The site on this target, a nucleotidyltransferase domain-containing protein from Enterococcus, poses a mixed chemical problem. Hydrophobic side chains lie beside a strand with exposed backbone groups, and charged residues are scattered around both. A binder has to cover the greasy surface while finding partners for the polar groups it takes out of water.

Target sequence: MKSDILMGIEKNLFLFSYFDNVYLFGSFLESERNFRDIDILLLYSAFSREIPTAVIEIRQALEGQFRYPIDITALSFEEEKNIGFLLRINNNYLKIK

Starting binder, a helical miniprotein of 88 residues: MRRRKVIRELIVMFEFAVEQARPFARPAGLYRVFVRAARRVLRGLVRRVAAAGDDVDDDVEDDVFERMKNFYDAFRRLALRRWLRRRR

Predicted structure:
Amino acid sequence: MKSDILMGIEKNLFLFSYFDNVYLFGSFLESERNFRDIDILLLYSAFSREIPTAVIEIRQALEGQFRYPIDITALSFEEEKNIGFLLRINNNYLKIK
Amino acid sequence: MRRRKVIRELIVMFEFAVEQARPFARPAGLYRVFVRAARRVLRGLVRRVAAAGDDVDDDVEDDVFERMKNFYDAFRRLALRRWLRRRR
Repeated sequence: MKSDILMGIEKNLFLFSYFDNVYLFGSFLESERNFRDIDILLLYSAFSREIPTAVIEIRQALEGQFRYPIDITALSFEEEKNIGFLLRINNNYLKIK
Repeated sequence: MRRRKVIRELIVMFEFAVEQARPFARPAGLYRVFVRAARRVLRGLVRRVAAAGDDVDDDVEDDVFERMKNFYDAFRRLALRRWLRRRR
């Protein structure tokens, strides 16, 4: 189940072309069987009008494929650096891209 | 035709803003406040585009998107700051 989800995300890497880094985190990584959603962190360098469409398209495509809620957080690299998002999840993440 | 396309893109940006506020506005009350505020901004911008009608041009389009982005950025800074304080 988890490996199928990871493989499916890797087959859909083209969806993430506007994002330099992609991470999985949250209950998907913390629990083997009791995760209710898939948490994704997307990092981009500069905001563009394409970012909103790209995020919505990623969520819709992955929710359709996996039948789990996909919870996307999109930050610029500067925003992530300023708030320390990755540090605050105690570096408990899997980098896909 | 351009008017309709601009309105569709504003709605996409609204959906993005609402979605991206959620992780940082975990208390349901704060999230509801953000969603109501964002909907009011969207409604105002849609009315502005509709009122311009055939006069929608690059200037009108850039203005409405910049206003929507500025609203989102302001709320996001507030939400990220509150999130940072909660986690420390």

The binder meets the site with its first and third helices. Every structure here is computed, and every outcome reflects how a model judges the predicted interface, with nothing measured. Mutations are always in the binder, and each variant is built on and compared with the reference, the best design so far.

Q: What happens with glutamate 15 to valine, glutamine 20 to arginine and glutamate 61 to methionine?

A: The variant ranks far worse, and the model cannot place it with confidence. In the reference, Gln20 hydrogen-bonds to the backbone of the target's Ile72 and Ala74, Glu61 forms a salt bridge with the target's Arg49, and Glu15 has no stable partner. Arginine lacks glutamine's ability to both give and accept hydrogen bonds, and methionine has no charge, so either could be responsible.

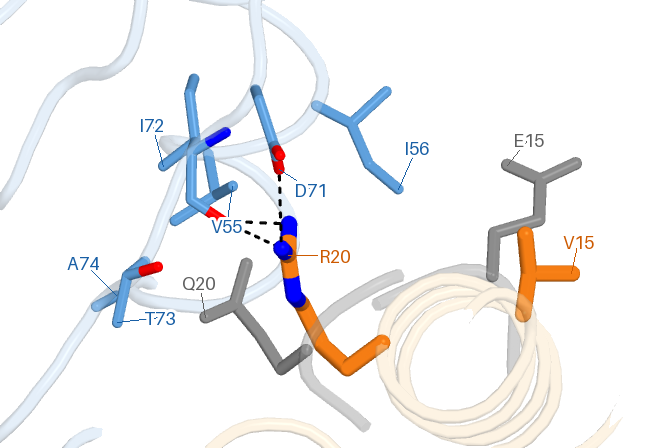
Glutamine 20 to arginine and glutamate 15 to valine, with old side chains gray, new ones orange and target residues, including Ile56, Ile72 and Ala74, blue. Each close-up shows one of several predicted models, with close polar atoms joined by dashes; some don't hold up in repeat predictions, and the text doesn't count them.

Q: What about phenylalanine 16 to tyrosine with proline 23 to lysine?

A: This pair ranks better and becomes the reference. Tyr16 keeps the ring's contacts with the target's Phe47, Ile51, Pro52 and Val55, and adds Ala74. Where Pro23 only grazed the target's Thr73, Lys23 lies along the strand, forming a salt bridge with Asp71 and a hydrogen bond to the Ile72 backbone. Lysine's reach and charge suit this polar edge, although the two mutations cannot be credited separately.

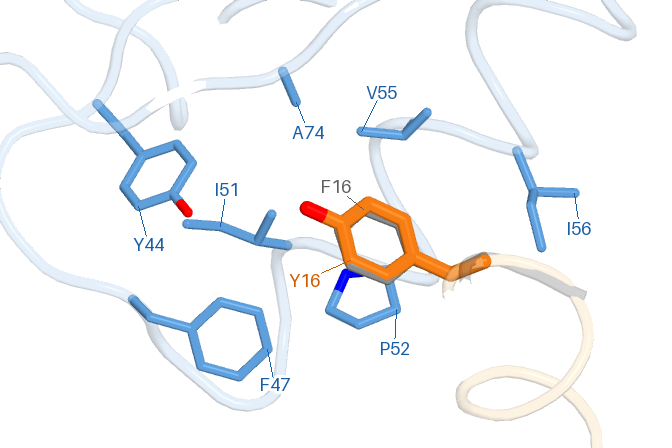
Phenylalanine 16 to tyrosine, among the target's Phe47, Ile51, Pro52, Val55 and Ala74.

Q: How does methionine 13 to phenylalanine fare?

A: It ranks better and is carried forward. Both side chains touch the target's Phe47 and Pro52, but a rigid aromatic ring probably fits these two rings better than a flexible chain does. Nearby, the binder's Val12 and Tyr16 now reach the target's Ile56.

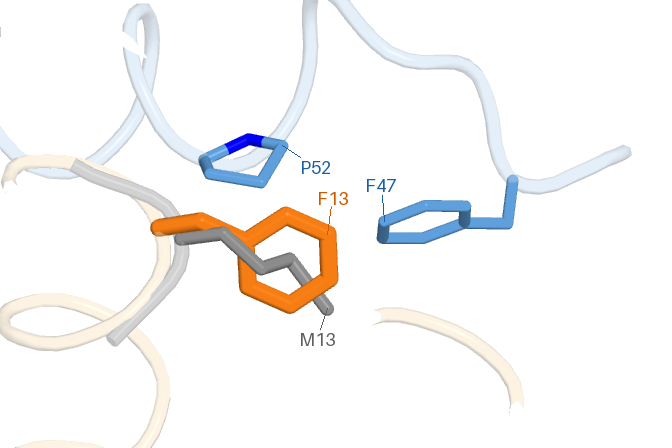
Methionine 13 to phenylalanine, beside the target's Phe47 and Pro52.

Q: What comes of glutamate 19 to tyrosine and glutamate 61 to alanine?

A: The result ranks worse. Tyr19 rests against the target's Val55, Arg59 and Ile72 and hydrogen-bonds to the backbone of Ile70 and Ile72. However, the salt bridges from Glu19 to the target's Arg59 and from Glu61 to its Arg49 are gone, and the binder's Val12 and Tyr16 lose the target's Ile56. The new contacts apparently do not repay these losses.

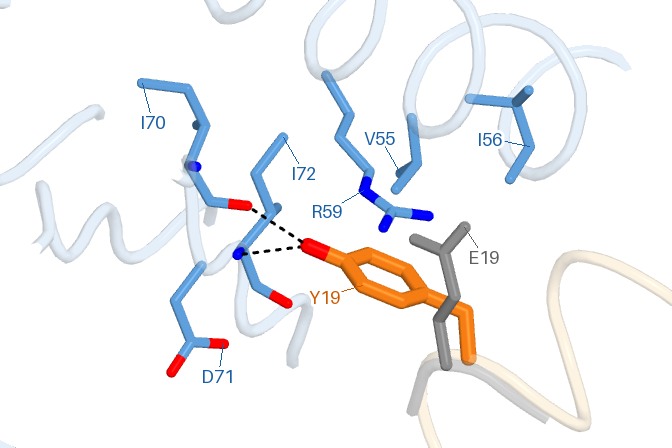
Glutamate 19 to tyrosine, near the target's Val55, Arg59, Ile70 and Ile72.

Q: What does tryptophan 83 to aspartate do?

A: It ranks worse. The binder's Trp83 covers the target's Ile83, Phe85 and Arg88, whereas Asp83 offers only a salt bridge to that arginine. An exposed charge pair seems a poor substitute for a broad ring over hydrophobic surface.

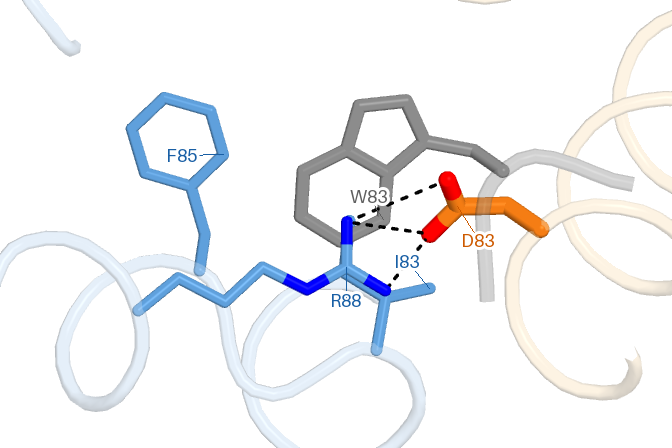
Tryptophan 83 to aspartate, with the target's Ile83, Phe85 and Arg88.

Q: And glutamate 19 to aspartate with phenylalanine 24 to histidine?

A: Together they rank far worse. The shorter Asp19 loses hold of the target's Arg59, and His24 only brushes the target's Thr73 and Leu75, against which Phe24 sat firmly. Histidine is smaller and more polar, which may make it a poor cover for this strand, but this variant alone cannot assign the blame.

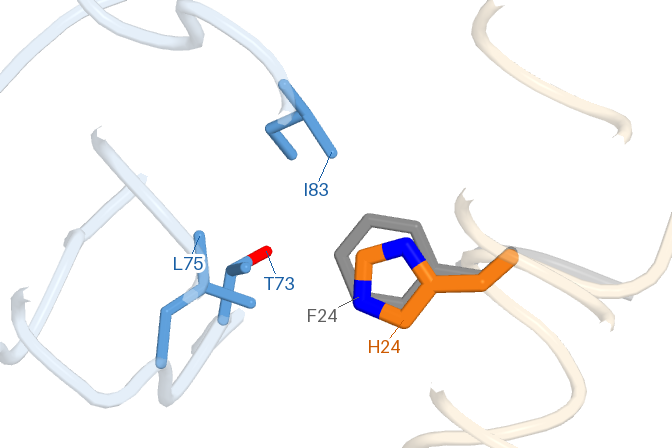
Phenylalanine 24 to histidine, near the target's Thr73, Leu75 and Ile83.

Q: What follows from valine 12 to threonine, glutamate 19 to aspartate and alanine 28 to proline?

A: The ranking is about the same, so the reference stays. Thr12 keeps valine's contacts with the target's Thr53 and Ile56, and position 28, in the second helix, makes no lasting contact either way. Asp19 here retains the salt bridge to the target's Arg59, which points to His24 as the likelier problem in the previous variant.

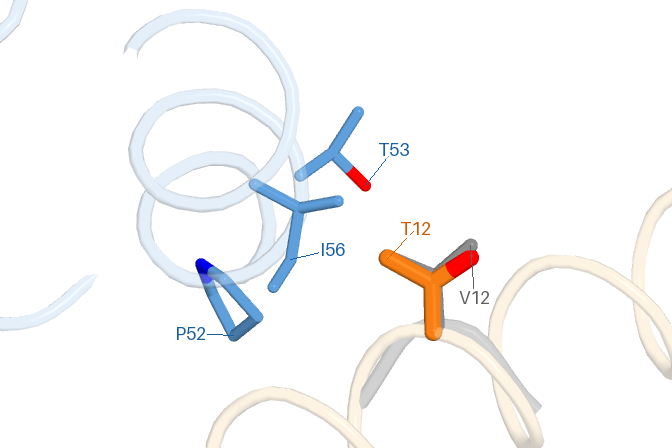
Valine 12 to threonine, with the target's Pro52, Thr53 and Ile56.

Q: How does valine 12 to threonine do alone?

A: It ranks level with the reference and is not kept. Threonine has valine's branched shape and touches the same target residues, Thr53 and Ile56, so this spot appears to tolerate a hydroxyl.

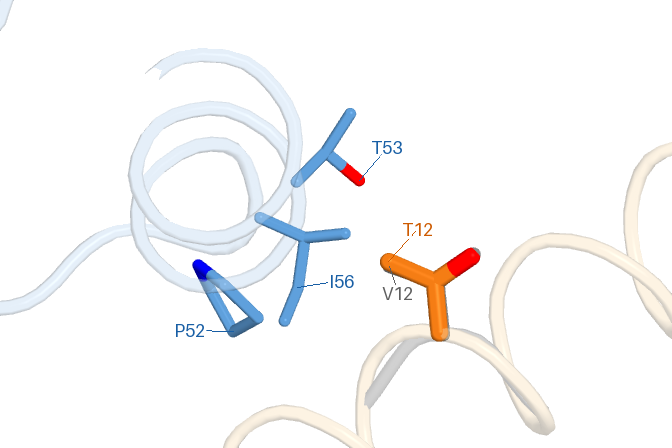
Valine 12 to threonine as a single mutation, beside the target's Thr53 and Ile56.

Q: What is the effect of glutamate 61 to lysine and arginine 76 to tyrosine?

A: The variant ranks far worse. Lys61 puts a positive charge next to the target's Arg49, where there was a salt bridge. Tyr76 leans on the target's Leu75 but gives up arginine's hydrogen bond to the Ala74 backbone and its salt bridge with Glu79. Charge matching suffers in both places, and either could matter.

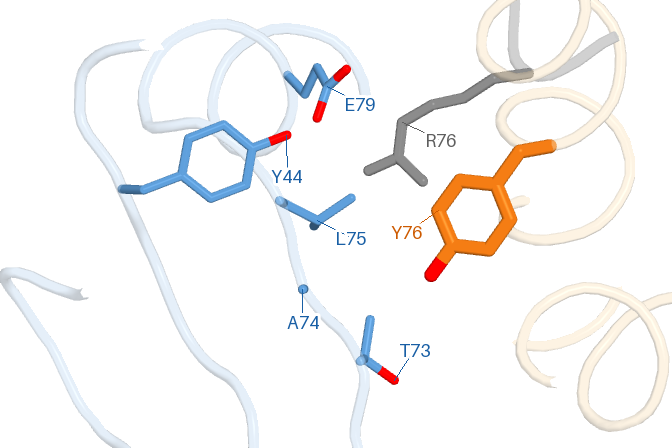
Arginine 76 to tyrosine, near the target's Ala74, Leu75 and Glu79.

Q: Where do tyrosine 16 to phenylalanine, phenylalanine 24 to leucine and phenylalanine 65 to glutamate lead?

A: They rank far worse. Phe16 stays in its hydrophobic patch but loses the target's Phe47 and Ile56, while Leu24 no longer holds the target's Thr73 and Leu75. Glu65 gains a salt bridge with the target's Arg49 as the binder's Glu9 loses one. Since the starting design already has Phe16, the lost ring at 24 is a plausible cause, though it is not isolated.

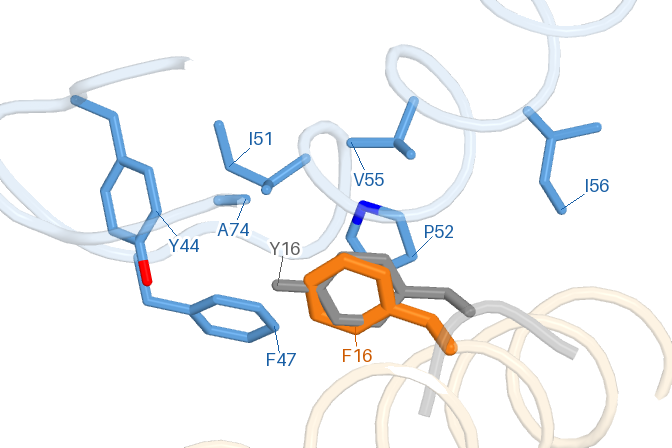
Tyrosine 16 to phenylalanine, among the target's Phe47, Ile51, Pro52, Val55 and Ile56.

Q: What about phenylalanine 65 to valine, methionine 68 to phenylalanine and leucine 84 to alanine?

A: This set ranks better, and all three enter the reference. Val65 still touches the target's Arg49, and position 68 remains without a stable target contact. Ala84, like leucine, meets the target's Ile83 and keeps a backbone hydrogen bond with its Arg88. The contacts do not explain the gain.

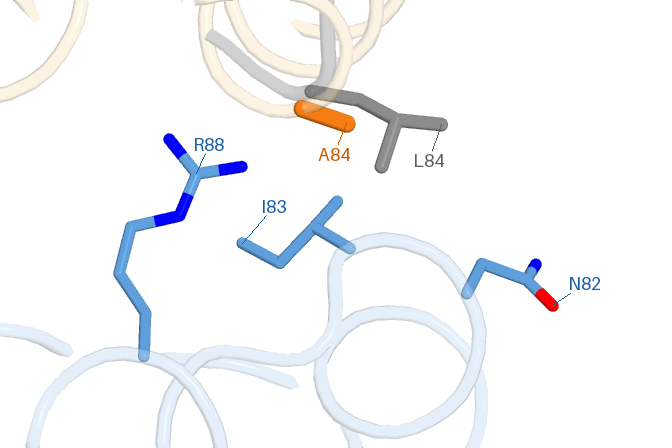
Leucine 84 to alanine, near the target's Asn82, Ile83 and Arg88.

Q: How does aspartate 62 to glutamate compare?

A: It ranks about the same and is set aside. Asp62 forms a salt bridge with the target's Arg49, which the longer Glu62 hardly reaches. The binder's Glu9 and Glu61 also pair with that arginine and may cushion the loss.

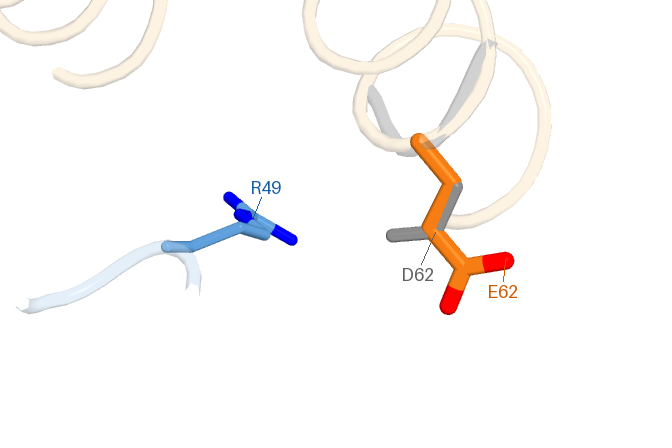
Aspartate 62 to glutamate, beside the target's Arg49.

Q: What happens with phenylalanine 24 to histidine and arginine 76 to methionine?

A: The pair ranks far worse. Phe24 covers the target's Thr73, Leu75 and Phe85, while His24 only skims Thr73. Met76 can replace neither arginine's hydrogen bond to the target's Ala74 backbone nor its salt bridge with Glu79. Both mutations loosen contacts around the same strand, and their shares are unknown.

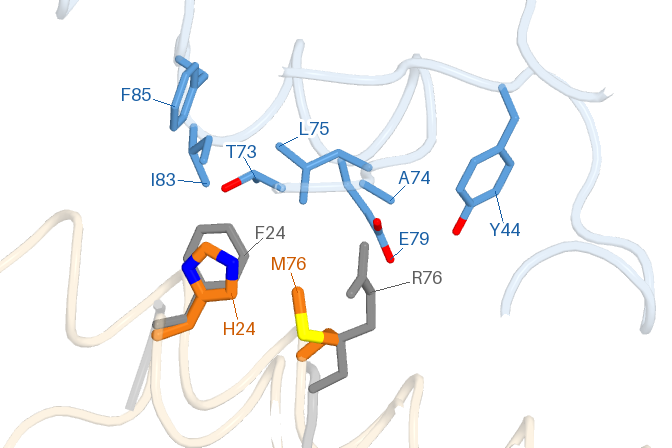
Phenylalanine 24 to histidine and arginine 76 to methionine, with the target's Thr73, Ala74, Leu75, Glu79 and Phe85.

Q: What does glutamate 15 to leucine do?

A: The ranking hardly moves, and Glu15 stays. Either side chain merely grazes the target's Ile56, so the position is probably too peripheral for added hydrophobicity to help.

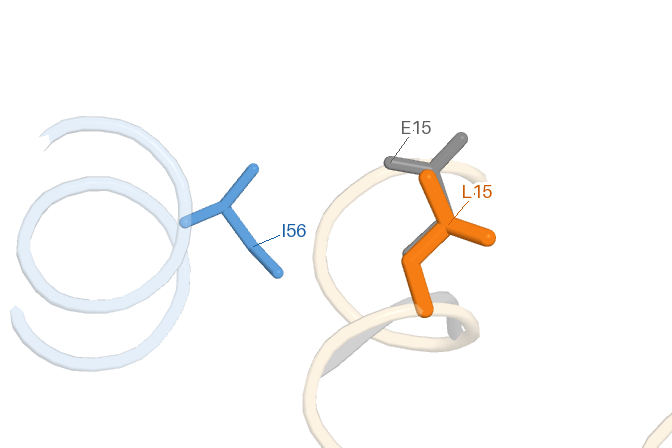
Glutamate 15 to leucine, near the target's Ile56.

Q: How do glutamate 9 to aspartate, phenylalanine 13 to glycine and arginine 86 to glutamine fare?

A: They rank worse. Asp9 falls short of the target's Arg49, and Gly13 leaves the target's Phe47 uncovered and only just meets Pro52. Gln86 keeps a backbone hydrogen bond with the target's Arg88 while removing a nearby like charge. Glycine is the likeliest culprit, since it removes a useful ring and tends to destabilize helices.

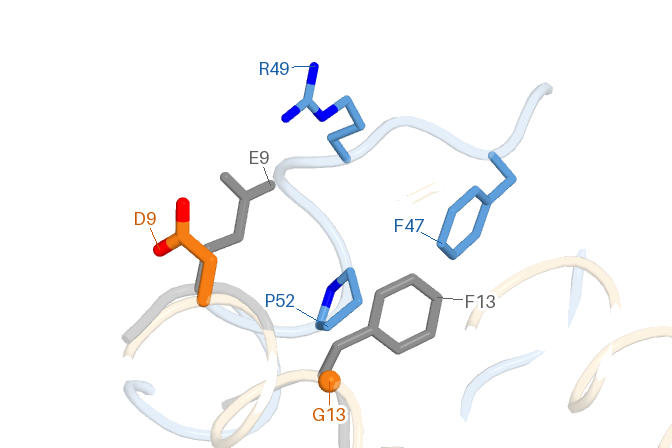
Phenylalanine 13 to glycine and glutamate 9 to aspartate, with the target's Phe47, Arg49 and Pro52.

Q: What comes of arginine 76 to alanine, leucine 80 to proline and arginine 88 to methionine?

A: This variant ranks far worse. Ala76 loses the polar links to the target's Ala74 and Glu79, and Pro80 loses leucine's contacts with the target's Leu75, Glu79 and Ile83. Proline may also distort the third helix. The binder's Met88 shifts from the target's Arg88 to its Phe85, which evidently does not compensate.

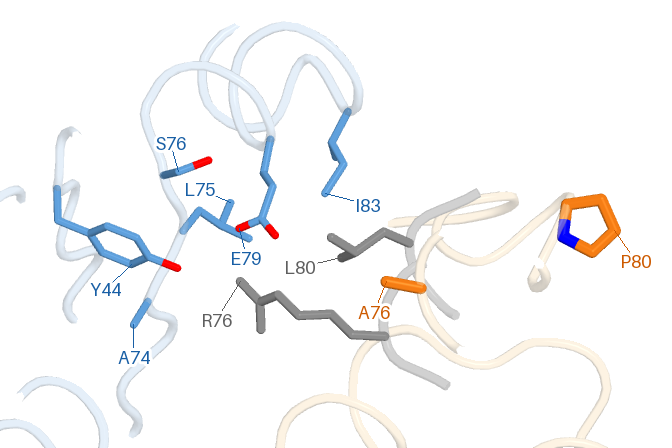
Arginine 76 to alanine and leucine 80 to proline, near the target's Ala74, Leu75, Glu79 and Ile83.

Q: What is the effect of glutamate 19 to serine?

A: It ranks on a par with the reference, which is retained. Ser19 scarcely touches the target's Arg59, so the salt bridge it gives up appears dispensable. The earlier setbacks involving position 19 therefore probably owe more to something other than losing this bridge.

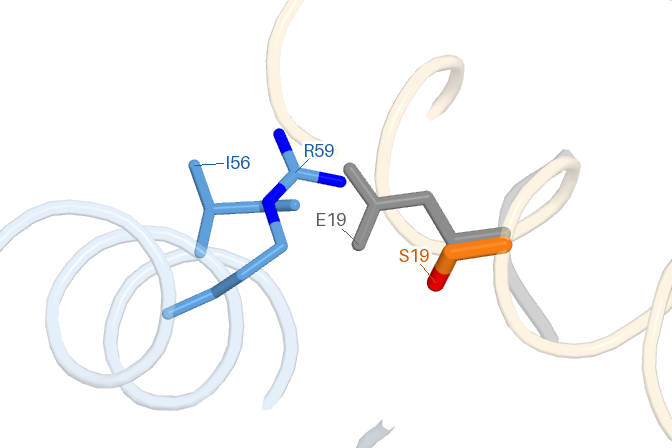
Glutamate 19 to serine, with the target's Ile56 and Arg59.

Q: And glutamate 9 to lysine?

A: The charge reversal ranks about the same and is not adopted. Lys9 does not engage the target's Arg49, and the binder's Glu61 also lets go, but its Glu66 forms a new salt bridge there. That arginine seems able to switch among nearby acids.

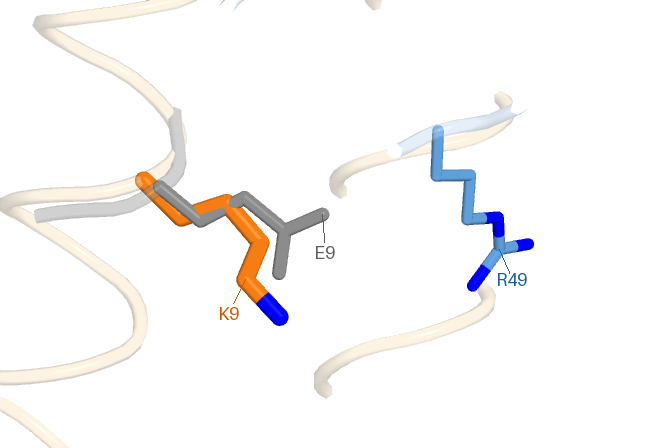
Glutamate 9 to lysine, near the target's Arg49.

Q: How does glutamate 19 to aspartate do alone?

A: It ranks no better or worse to any clear degree, and the reference stands. Asp19 keeps the salt bridge with the target's Arg59 but loses glutamate's side-chain packing, another sign that this position is permissive.

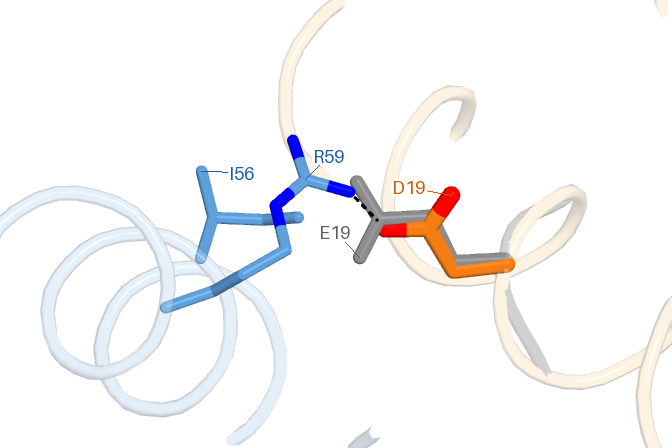
Glutamate 19 to aspartate, beside the target's Ile56 and Arg59.

The best design overall carries methionine 13 to phenylalanine, phenylalanine 16 to tyrosine, proline 23 to lysine, phenylalanine 65 to valine, methionine 68 to phenylalanine and leucine 84 to alanine. It ranks far better than the start, and its interface is predicted with confidence.

Final sequence: MRRRKVIRELIVFFEYAVEQARKFARPAGLYRVFVRAARRVLRGLVRRVAAAGDDVDDDVEDDVVERFKNFYDAFRRLALRRWARRRR

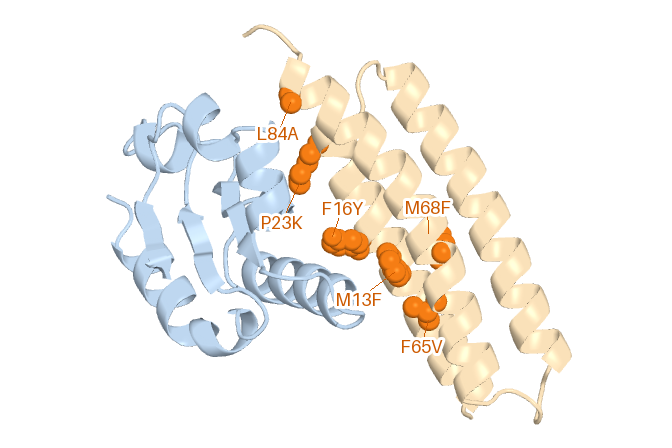
The whole final complex, with the target pale blue, the binder pale orange and side chains that differ from the start as orange spheres.

For this target, the predictions favor aromatic rings on the hydrophobic patches. The binder's Phe13 and Tyr16 cover the target's surface from Phe47 to Ile56, Phe24 covers its Thr73, Leu75 and Phe85, and Trp83, with Leu80 nearby, covers the region around its Ile83. Single mutations support positions 13 and 83, while the case for the others rests on combined changes.

Along the strand, the predictions favor long polar side chains that reach the target's backbone: Gln20, Lys23 and Arg76, the last two also pairing with the target's Asp71 and Glu79. The target's Arg49 appears to want acids nearby without depending on a particular one, and binder positions 12, 15 and 19 tolerate some change. The modelled results argue against shrinking the rings at 13, 24 or 83 or making them polar, replacing Arg76 with an uncharged residue, and putting glycine or proline where a helix meets the target.